The starting design was a 90-residue minibinder against the putative RNA 2'-phosphotransferase of Aeromonas veronii.

Target sequence: MVDEKDFEKVSRVVSHALRHEPWLYELELGEQGWVTVDDLIKVLHRENSKWSDITTDTLVDMITASDKKRHEICDGKIRALYGTFCTEKTA

Starting sequence: SEEERARYFRAFLELRERLKAEMKRLGASEEDRREFERRFAEGAAKNNLMRMGLALYRYARRLSGSPEGQRLMEETHAIMQKVHHLDFIQ

The two are predicted to dock like this:
Amino acid sequence: MVDEKDFEKVSRVVSHALRHEPWLYELELGEQGWVTVDDLIKVLHRENSKWSDITTDTLVDMITASDKKRHEICDGKIRALYGTFCTEKTA
Amino acid sequence: SEEERARYFRAFLELRERLKAEMKRLGASEEDRREFERRFAEGAAKNNLMRMGLALYRYARRLSGSPEGQRLMEETHAIMQKVHHLDFIQ
């Protein structure tokens, strides 16, 4: 089970993979930034063996619990929402 | 801009040749060499810089134990940051 202090680490990896440097995770973003939830879960599994029980429901819970809408899940796919322009190194 | 995309496309073609040479030098299997070429060509045929870069990064990372492999990985990464900015961050 993902414990409480790993929850933020998972969220950071998801954001980094979907917004910034997907190639570091061997992740290919599709049109409009969409990837399958299955592909993202495989990335998370590779990042930490303790995250092997992460499911689509886990990701929905993370997104719903966020104060700010940063991601969208639709029809088995997920993407980051680019509401703020990122510049240079902070992107 | 189309000018920037053309520069990155040409840069990736140069990196492809360096990666092929390093794979051969290190004795990578014919299967691995063909798979790299297939992935890169698929991206190039669609003018898909991110896919071209992903093929390069995937195989360069496997060679990062060598100085040239490490340089290939780092150079590919830097260009991919620029391409990602063009395609998704605007």
């Amino acid at each position: 089970m993902v414990d409480e202090k790993d929850f933020e680490k998972v969220s950071r990896v998801v954001s980094h993979a979907l917004r910034h440097e997907p190639w570091l995770y061997e992740l290919e973003l599709g049109e409009q930034g969409w990837v399958t939830v299955d592909d993202l879960i495989k990335v998370l599994h590779r990042e930490n063996s303790k995250w092997s029980d992460i499911t689509t429901d886990t990701l929905v819970d993370m997104i719903t619990a966020s104060d700010k809408k940063r991601h969208e899940i639709c029809d088995g796919k997920i993407r980051a929402l680019y509401g703020t322009f990122c510049t240079e190194k902070t992107a | 801009s189309e000018e920037e995309r053309a520069r990155y496309f040409r840069a990736f073609l140069e990196l492809r040749e360096r990666l092929k040479a390093e794979m051969k030098r290190l004795g990578a299997s014919e299967e691995d060499r063909r798979e790299f070429e297939r992935r890169f060509a698929e991206g190039a045929a669609k003018n898909n810089l991110m896919r071209m870069g992903l093929a390069l990064y995937r195989y360069a990372r496997r060679l990062s134990g060598s100085p040239e492999g490490q340089r290939l990985m780092e150079e590919t990464h830097a260009i991919m940051q620029k391409v990602h900015h063009l395609d998704f961050i605007q």

All structures and binding changes described here were predicted by computation, not observed in experiments.

The binder's third and fourth helices sat around target W23, which touched binder M50, L54, Y57, H77, M80, Q81 and H84. On helix 3, R51 formed a salt bridge with target E28, while R58 and R61 paired with target E26. On helix 4, H77, Q81 and H84 supplied hydrogen bonds, F88 rested on target L29 and G33, and I89 reached target Y82 and F85. Each round edited the best design so far, called the incumbent, and was compared with it.

## Round 1: L54H

L54H, on helix 3, was expected to enhance affinity and was carried forward. Leucine had lain against target W23, E26 and E28, and histidine kept the contacts with W23 and E28. A polar ring may suit this spot between a tryptophan and acidic side chains better than a purely hydrophobic group.

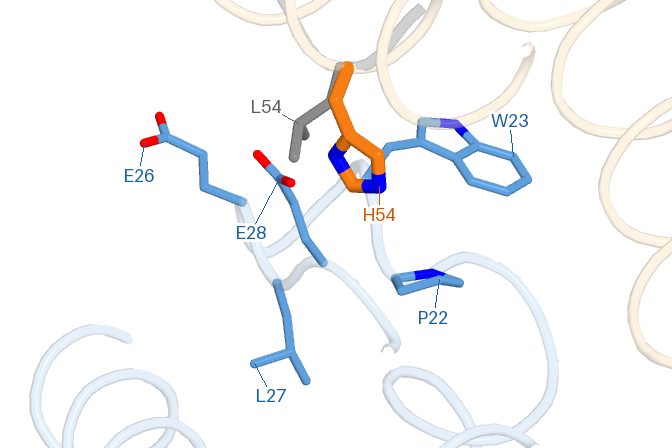
L54H beside target W23, E26 and E28, with the old side chain in gray, the new one in orange and target residues in blue. Only one of the repeated predictions is pictured each time, with dashes for its possible hydrogen bonds; only those that persist from model to model count as bonds in the text.

## Round 2: H84D and F88Q

Together, H84D and F88Q on helix 4 were expected to reduce affinity sharply. In the incumbent, H84 hydrogen-bonded to the backbone of target R19 and touched target R19, H20, P22 and W23, while F88 covered target L29 and G33. The variant could not be placed reliably, so the loss of packing by both rings is only a plausible cause.

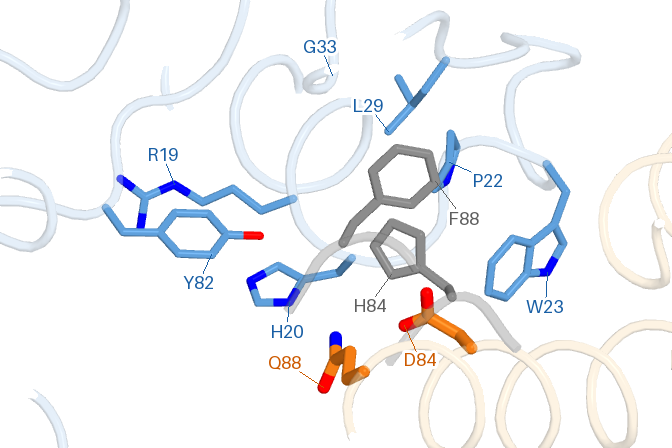
H84D and F88Q with target R19, P22, W23, L29 and G33.

## Round 3: H54R

H54R was expected to reduce affinity greatly. The histidine had fitted against target W23 and E28, but no dependable binding arrangement emerged with arginine. Although a positive charge might seem suited to the nearby glutamates, this position may need a more compact side chain.

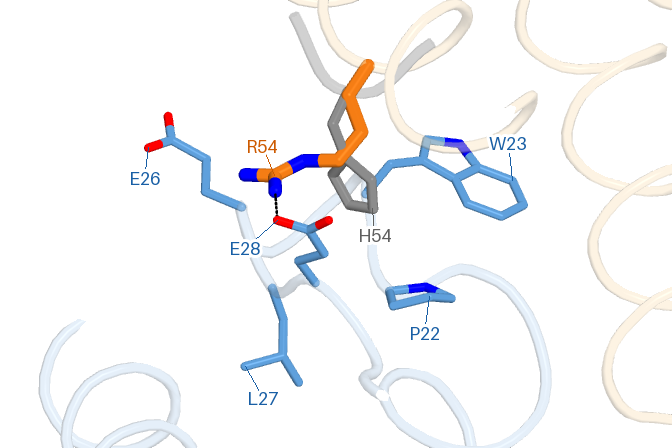
H54R near target W23, E26 and E28.

## Round 4: M80I and Q81L

The helix 4 pair M80I and Q81L was expected to reduce affinity by a wide margin. Both original residues touched target W23, and Q81 also hydrogen-bonded to target E21. The variant's placement was uncertain. Branched isoleucine may fit less well than flexible methionine, but the two edits were not separated.

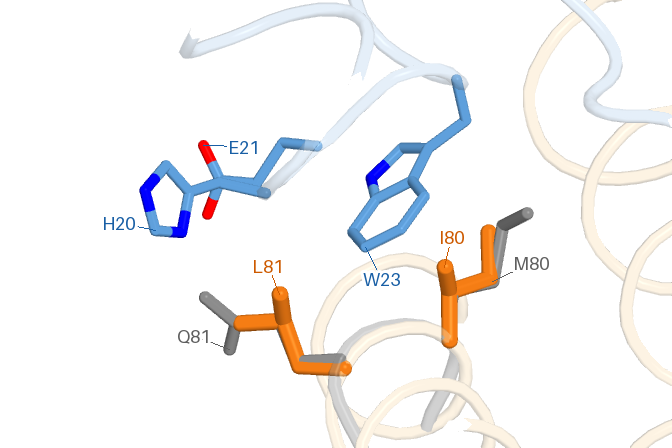
M80I and Q81L by target H20, E21 and W23, with the variant laid onto the earlier design's pose.

## Round 5: Y57I and R58K

On helix 3, Y57I with R58K was expected to reduce affinity substantially. Isoleucine kept the tyrosine's contact with target W23 but lost target L24. Lysine only grazed target E26, where arginine had made a salt bridge. Either loss could have mattered.

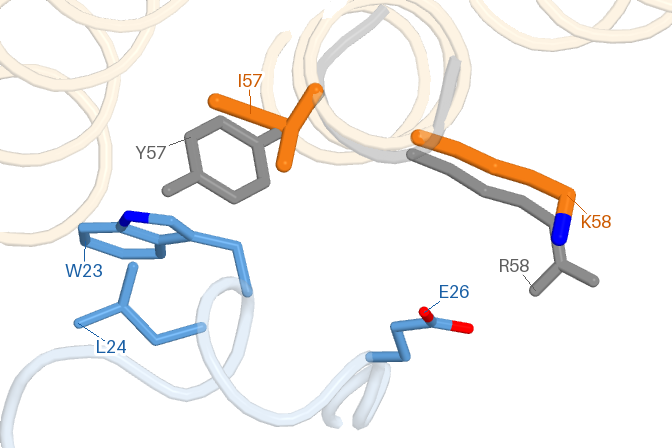
Y57I and R58K facing target W23, L24 and E26.

## Round 6: H54L and H77N

Combining the reversion H54L with H77N on helix 4 was expected to reduce affinity steeply. Leucine regained target E26, and binder R51 gained packing against target E28. Asparagine preserved the hydrogen bond to target W23 but gave up the histidine's packing against target E21, W23 and L24. The drop exceeded what undoing round 1 would suggest, hinting that the ring at 77 offered more than a hydrogen bond.

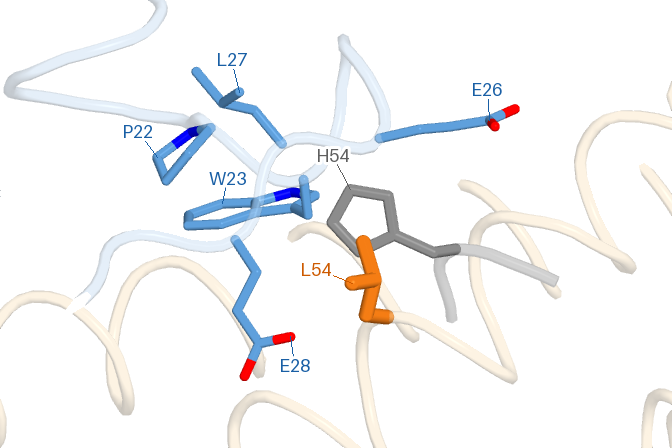
H54L next to target W23, E26 and E28.

## Round 7: H54L and H84Q

Paired with H84Q, H54L was expected to reduce affinity greatly. The edits removed two rings from target W23, one of which, H84, also lay against target R19, H20 and P22. With no trustworthy model of the complex, the new contacts could not explain the result.

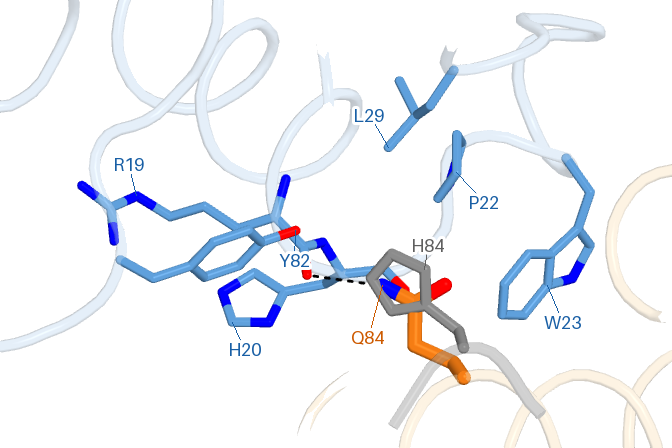
H84Q among target R19, H20, P22 and W23.

## Round 8: H77E and H84K

H77E and H84K were expected to reduce affinity severely. Both histidines had combined hydrogen bonding with packing around target W23, and the variant found no convincing position. Flexible charged chains may replace those rings poorly, and a glutamate at 77 might also repel target E21.

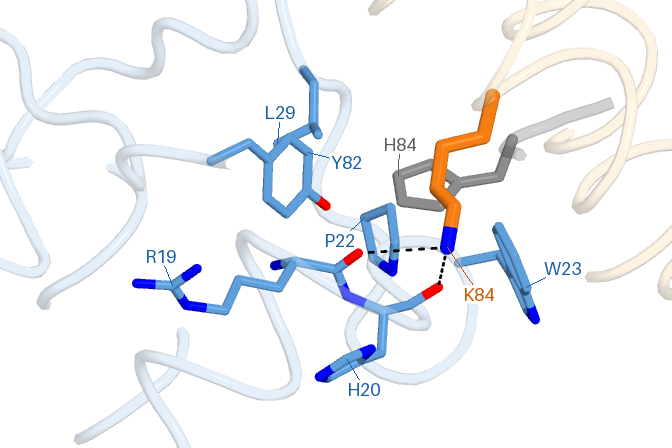
H84K with target R19, H20, P22 and W23.

## Round 9: M80W

The single edit M80W was expected to reduce affinity sharply. Methionine had rested against target W23, amid several other binder side chains. Tryptophan was perhaps too bulky for that space, though the modelled complex was too uncertain to show this.

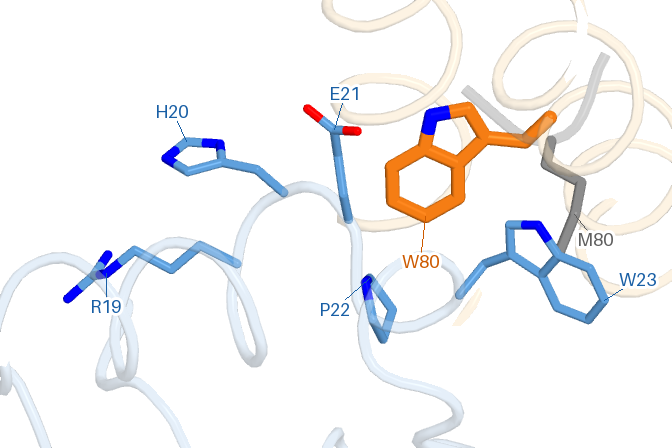
M80W near target E21, P22 and W23.

## Round 10: M80F and Q81V

Making M80F and Q81V together was expected to reduce affinity greatly. Both new residues still touched target W23, but valine could not keep the hydrogen bond to target E21. As with tryptophan, a rigid aromatic ring at 80 may have fitted poorly, although the contacts alone did not establish that.

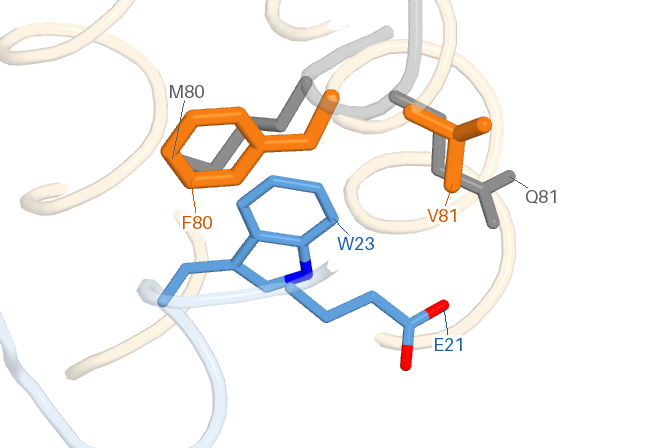
M80F and Q81V beside target E21 and W23.

## Round 11: Q81I

Q81I was expected to leave affinity about unchanged, and the incumbent stayed. Isoleucine retained contact with target W23 but lost the hydrogen bond to target E21, and binder H84 stopped packing against target R19. That hydrogen bond thus looked dispensable, which cast suspicion on position 80 in rounds 4 and 10.

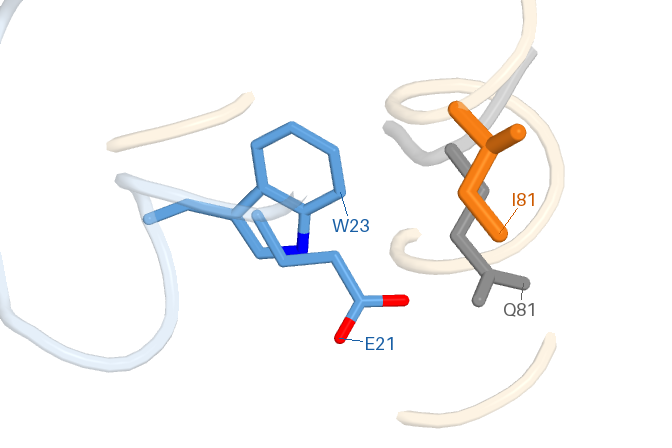
Q81I alongside target E21 and W23.

## Round 12: I89G

Near the end of helix 4, I89G was expected to make little difference to affinity and was not kept. Isoleucine had touched target Y82, whereas glycine made no consistent contact. This peripheral packing apparently contributed little.

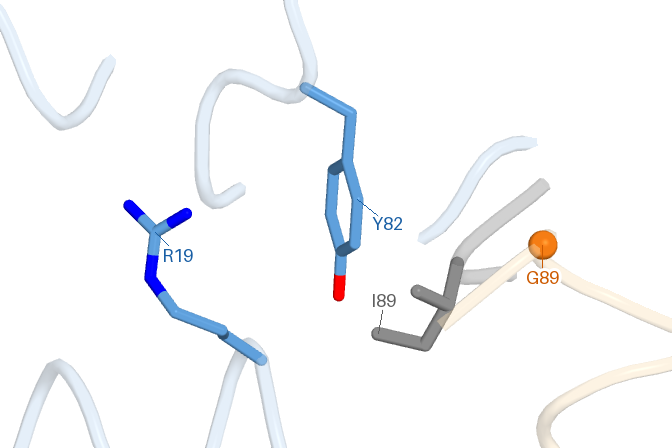
I89G with target R19 and Y82.

## Round 13: H54L and R61K

H54L and R61K, both on helix 3, were expected to reduce affinity. Lysine maintained the salt bridge to target E26 but lacked arginine's hydrogen bond to the backbone of target L24. Leucine again touched target E26, and binder H84 lost target P22. Since leucine at 54 was already the less favored residue, the cost of R61K, if any, remained unclear.

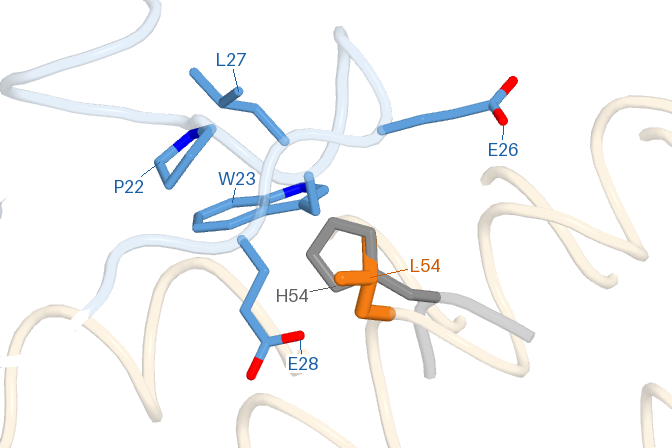
H54L by target W23, E26 and E28.

## Round 14: Y57F and H84F

Y57F and H84F were expected to enhance affinity, and both entered the incumbent. F57 touched target W23 and L24 just as tyrosine had. F84 gave up the hydrogen bond to the backbone of target R19, kept the packing against target R19, H20, P22 and W23, and reached target L29 and Y82. Broader nonpolar contact may have outweighed the lost bond, though neither edit was tested alone.

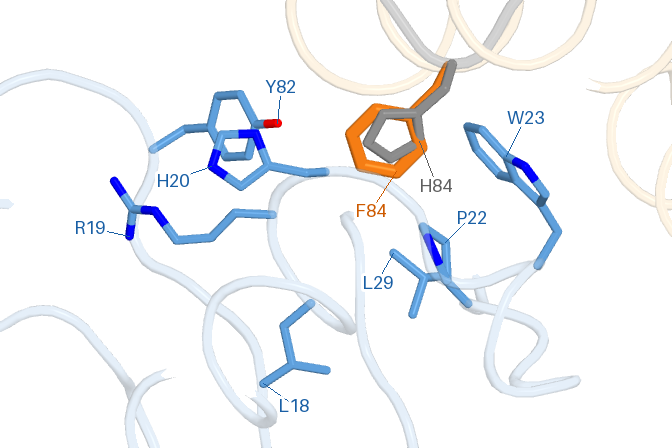
H84F among target R19, H20, P22, W23, L29 and Y82.

## Round 15: R51H and Q81H

With one edit on each binding helix, R51H and Q81H were expected to enhance affinity, and the pair was retained. H51 replaced the salt bridge to target E28 with a hydrogen bond and packing. H81 kept glutamine's hydrogen bond to target E21 and its contact with target W23, and added packing against E21. Meanwhile, binder H77 ceased packing against target E21 and L24. Histidine may suit these glutamates because it can both lie against them and donate a hydrogen bond, but the gain belonged to the pair.

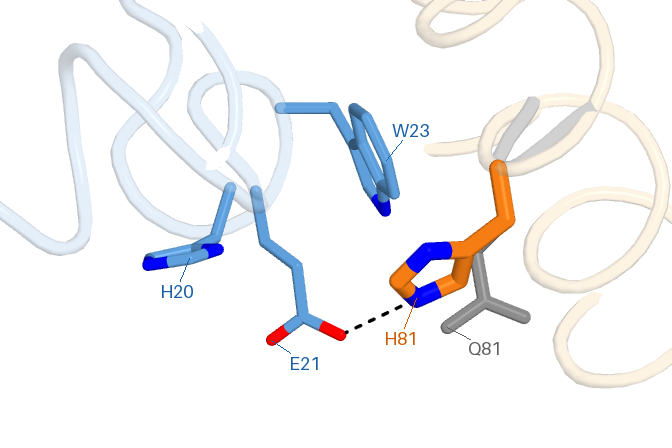
Q81H near target H20, E21 and W23, with the old binder laid onto the new pose.

## Round 16: F84Q

F84Q was expected to reduce affinity by a large amount. Glutamine hydrogen-bonded to the backbone of target H20 and still touched target W23, but lost the ring's packing against target R19, H20, P22 and L29. Binder F88 also came away from target L29 and G33. A hydrogen bond seemed a poor substitute for a ring here, consistent with rounds 2, 7 and 8.

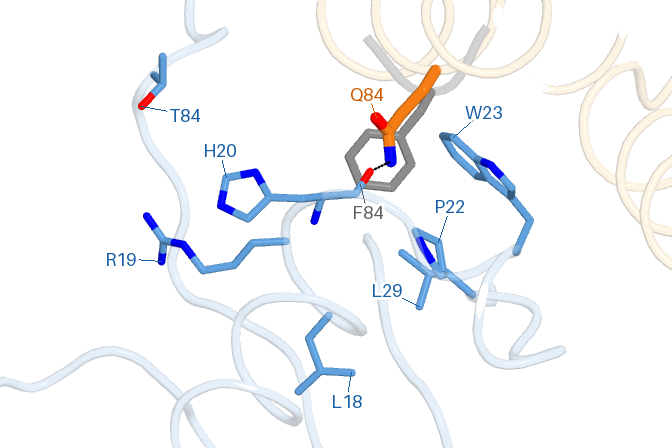
F84Q with target R19, H20, P22, W23 and L29.

## Round 17: H77W and H81M

On helix 4, H77W plus H81M was expected to reduce affinity heavily. Both histidines had hydrogen-bonded to target E21 and lain against target W23, to which H77 also hydrogen-bonded. No reliable complex emerged, leaving crowding and lost polar contacts as possible causes.

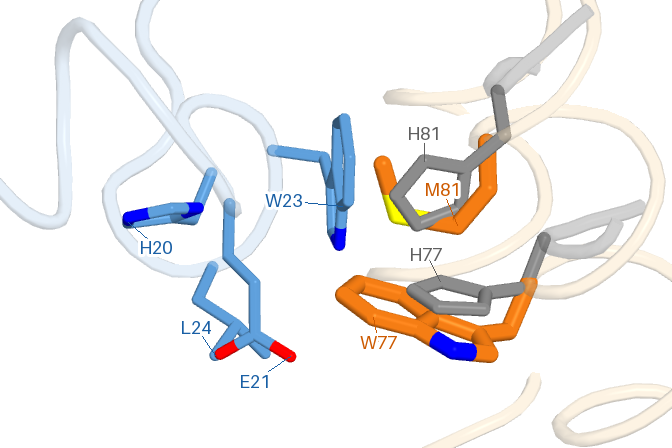
H77W and H81M beside target E21, W23 and L24.

## The final design

The best design came from round 15 and carried R51H, L54H, Y57F, Q81H and H84F. Its interface was modelled with confidence, and together these edits were expected to enhance affinity greatly over the start.

Final sequence: SEEERARYFRAFLELRERLKAEMKRLGASEEDRREFERRFAEGAAKNNLMHMGHALFRYARRLSGSPEGQRLMEETHAIMHKVFHLDFIQ

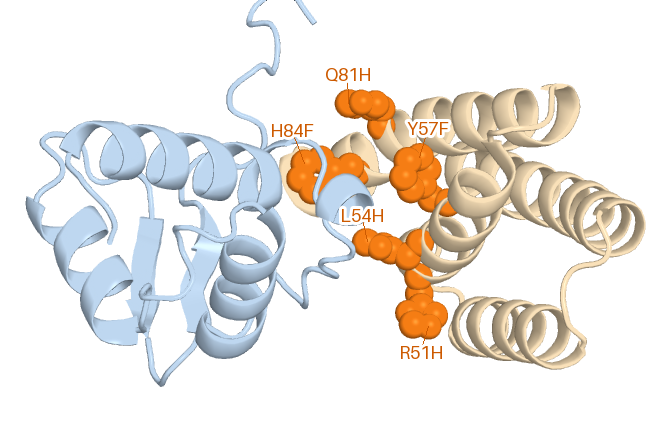
The whole final complex, with the target in pale blue, the binder in pale orange and side chains that differ from the start as orange spheres.

## What the target wants from a binder

The predictions favored enclosing target W23 with binder M50, H54, F57, H77, M80, H81 and F84. Position 84 did best with a ring spanning the surface around target P22, with binder F88 alongside on target L29 and G33. The best combination also had an aromatic residue at 57, histidines at 54 and 77, and flexible methionine at 80.

Around that core, the predictions favored polar partners for the target's glutamates: binder H51 for E28, R58 and R61 for E26, and H77 and H81 for E21. Position 81 also tolerated isoleucine in place of glutamine, and the side chain at 89 appeared expendable.

The clearest choices to avoid were arginine at 54, tryptophan at 80 and glutamine at 84. Every variant that replaced H77 or M80, or removed the ring at 57 or 84, was predicted to bind far more weakly, although most carried a second edit.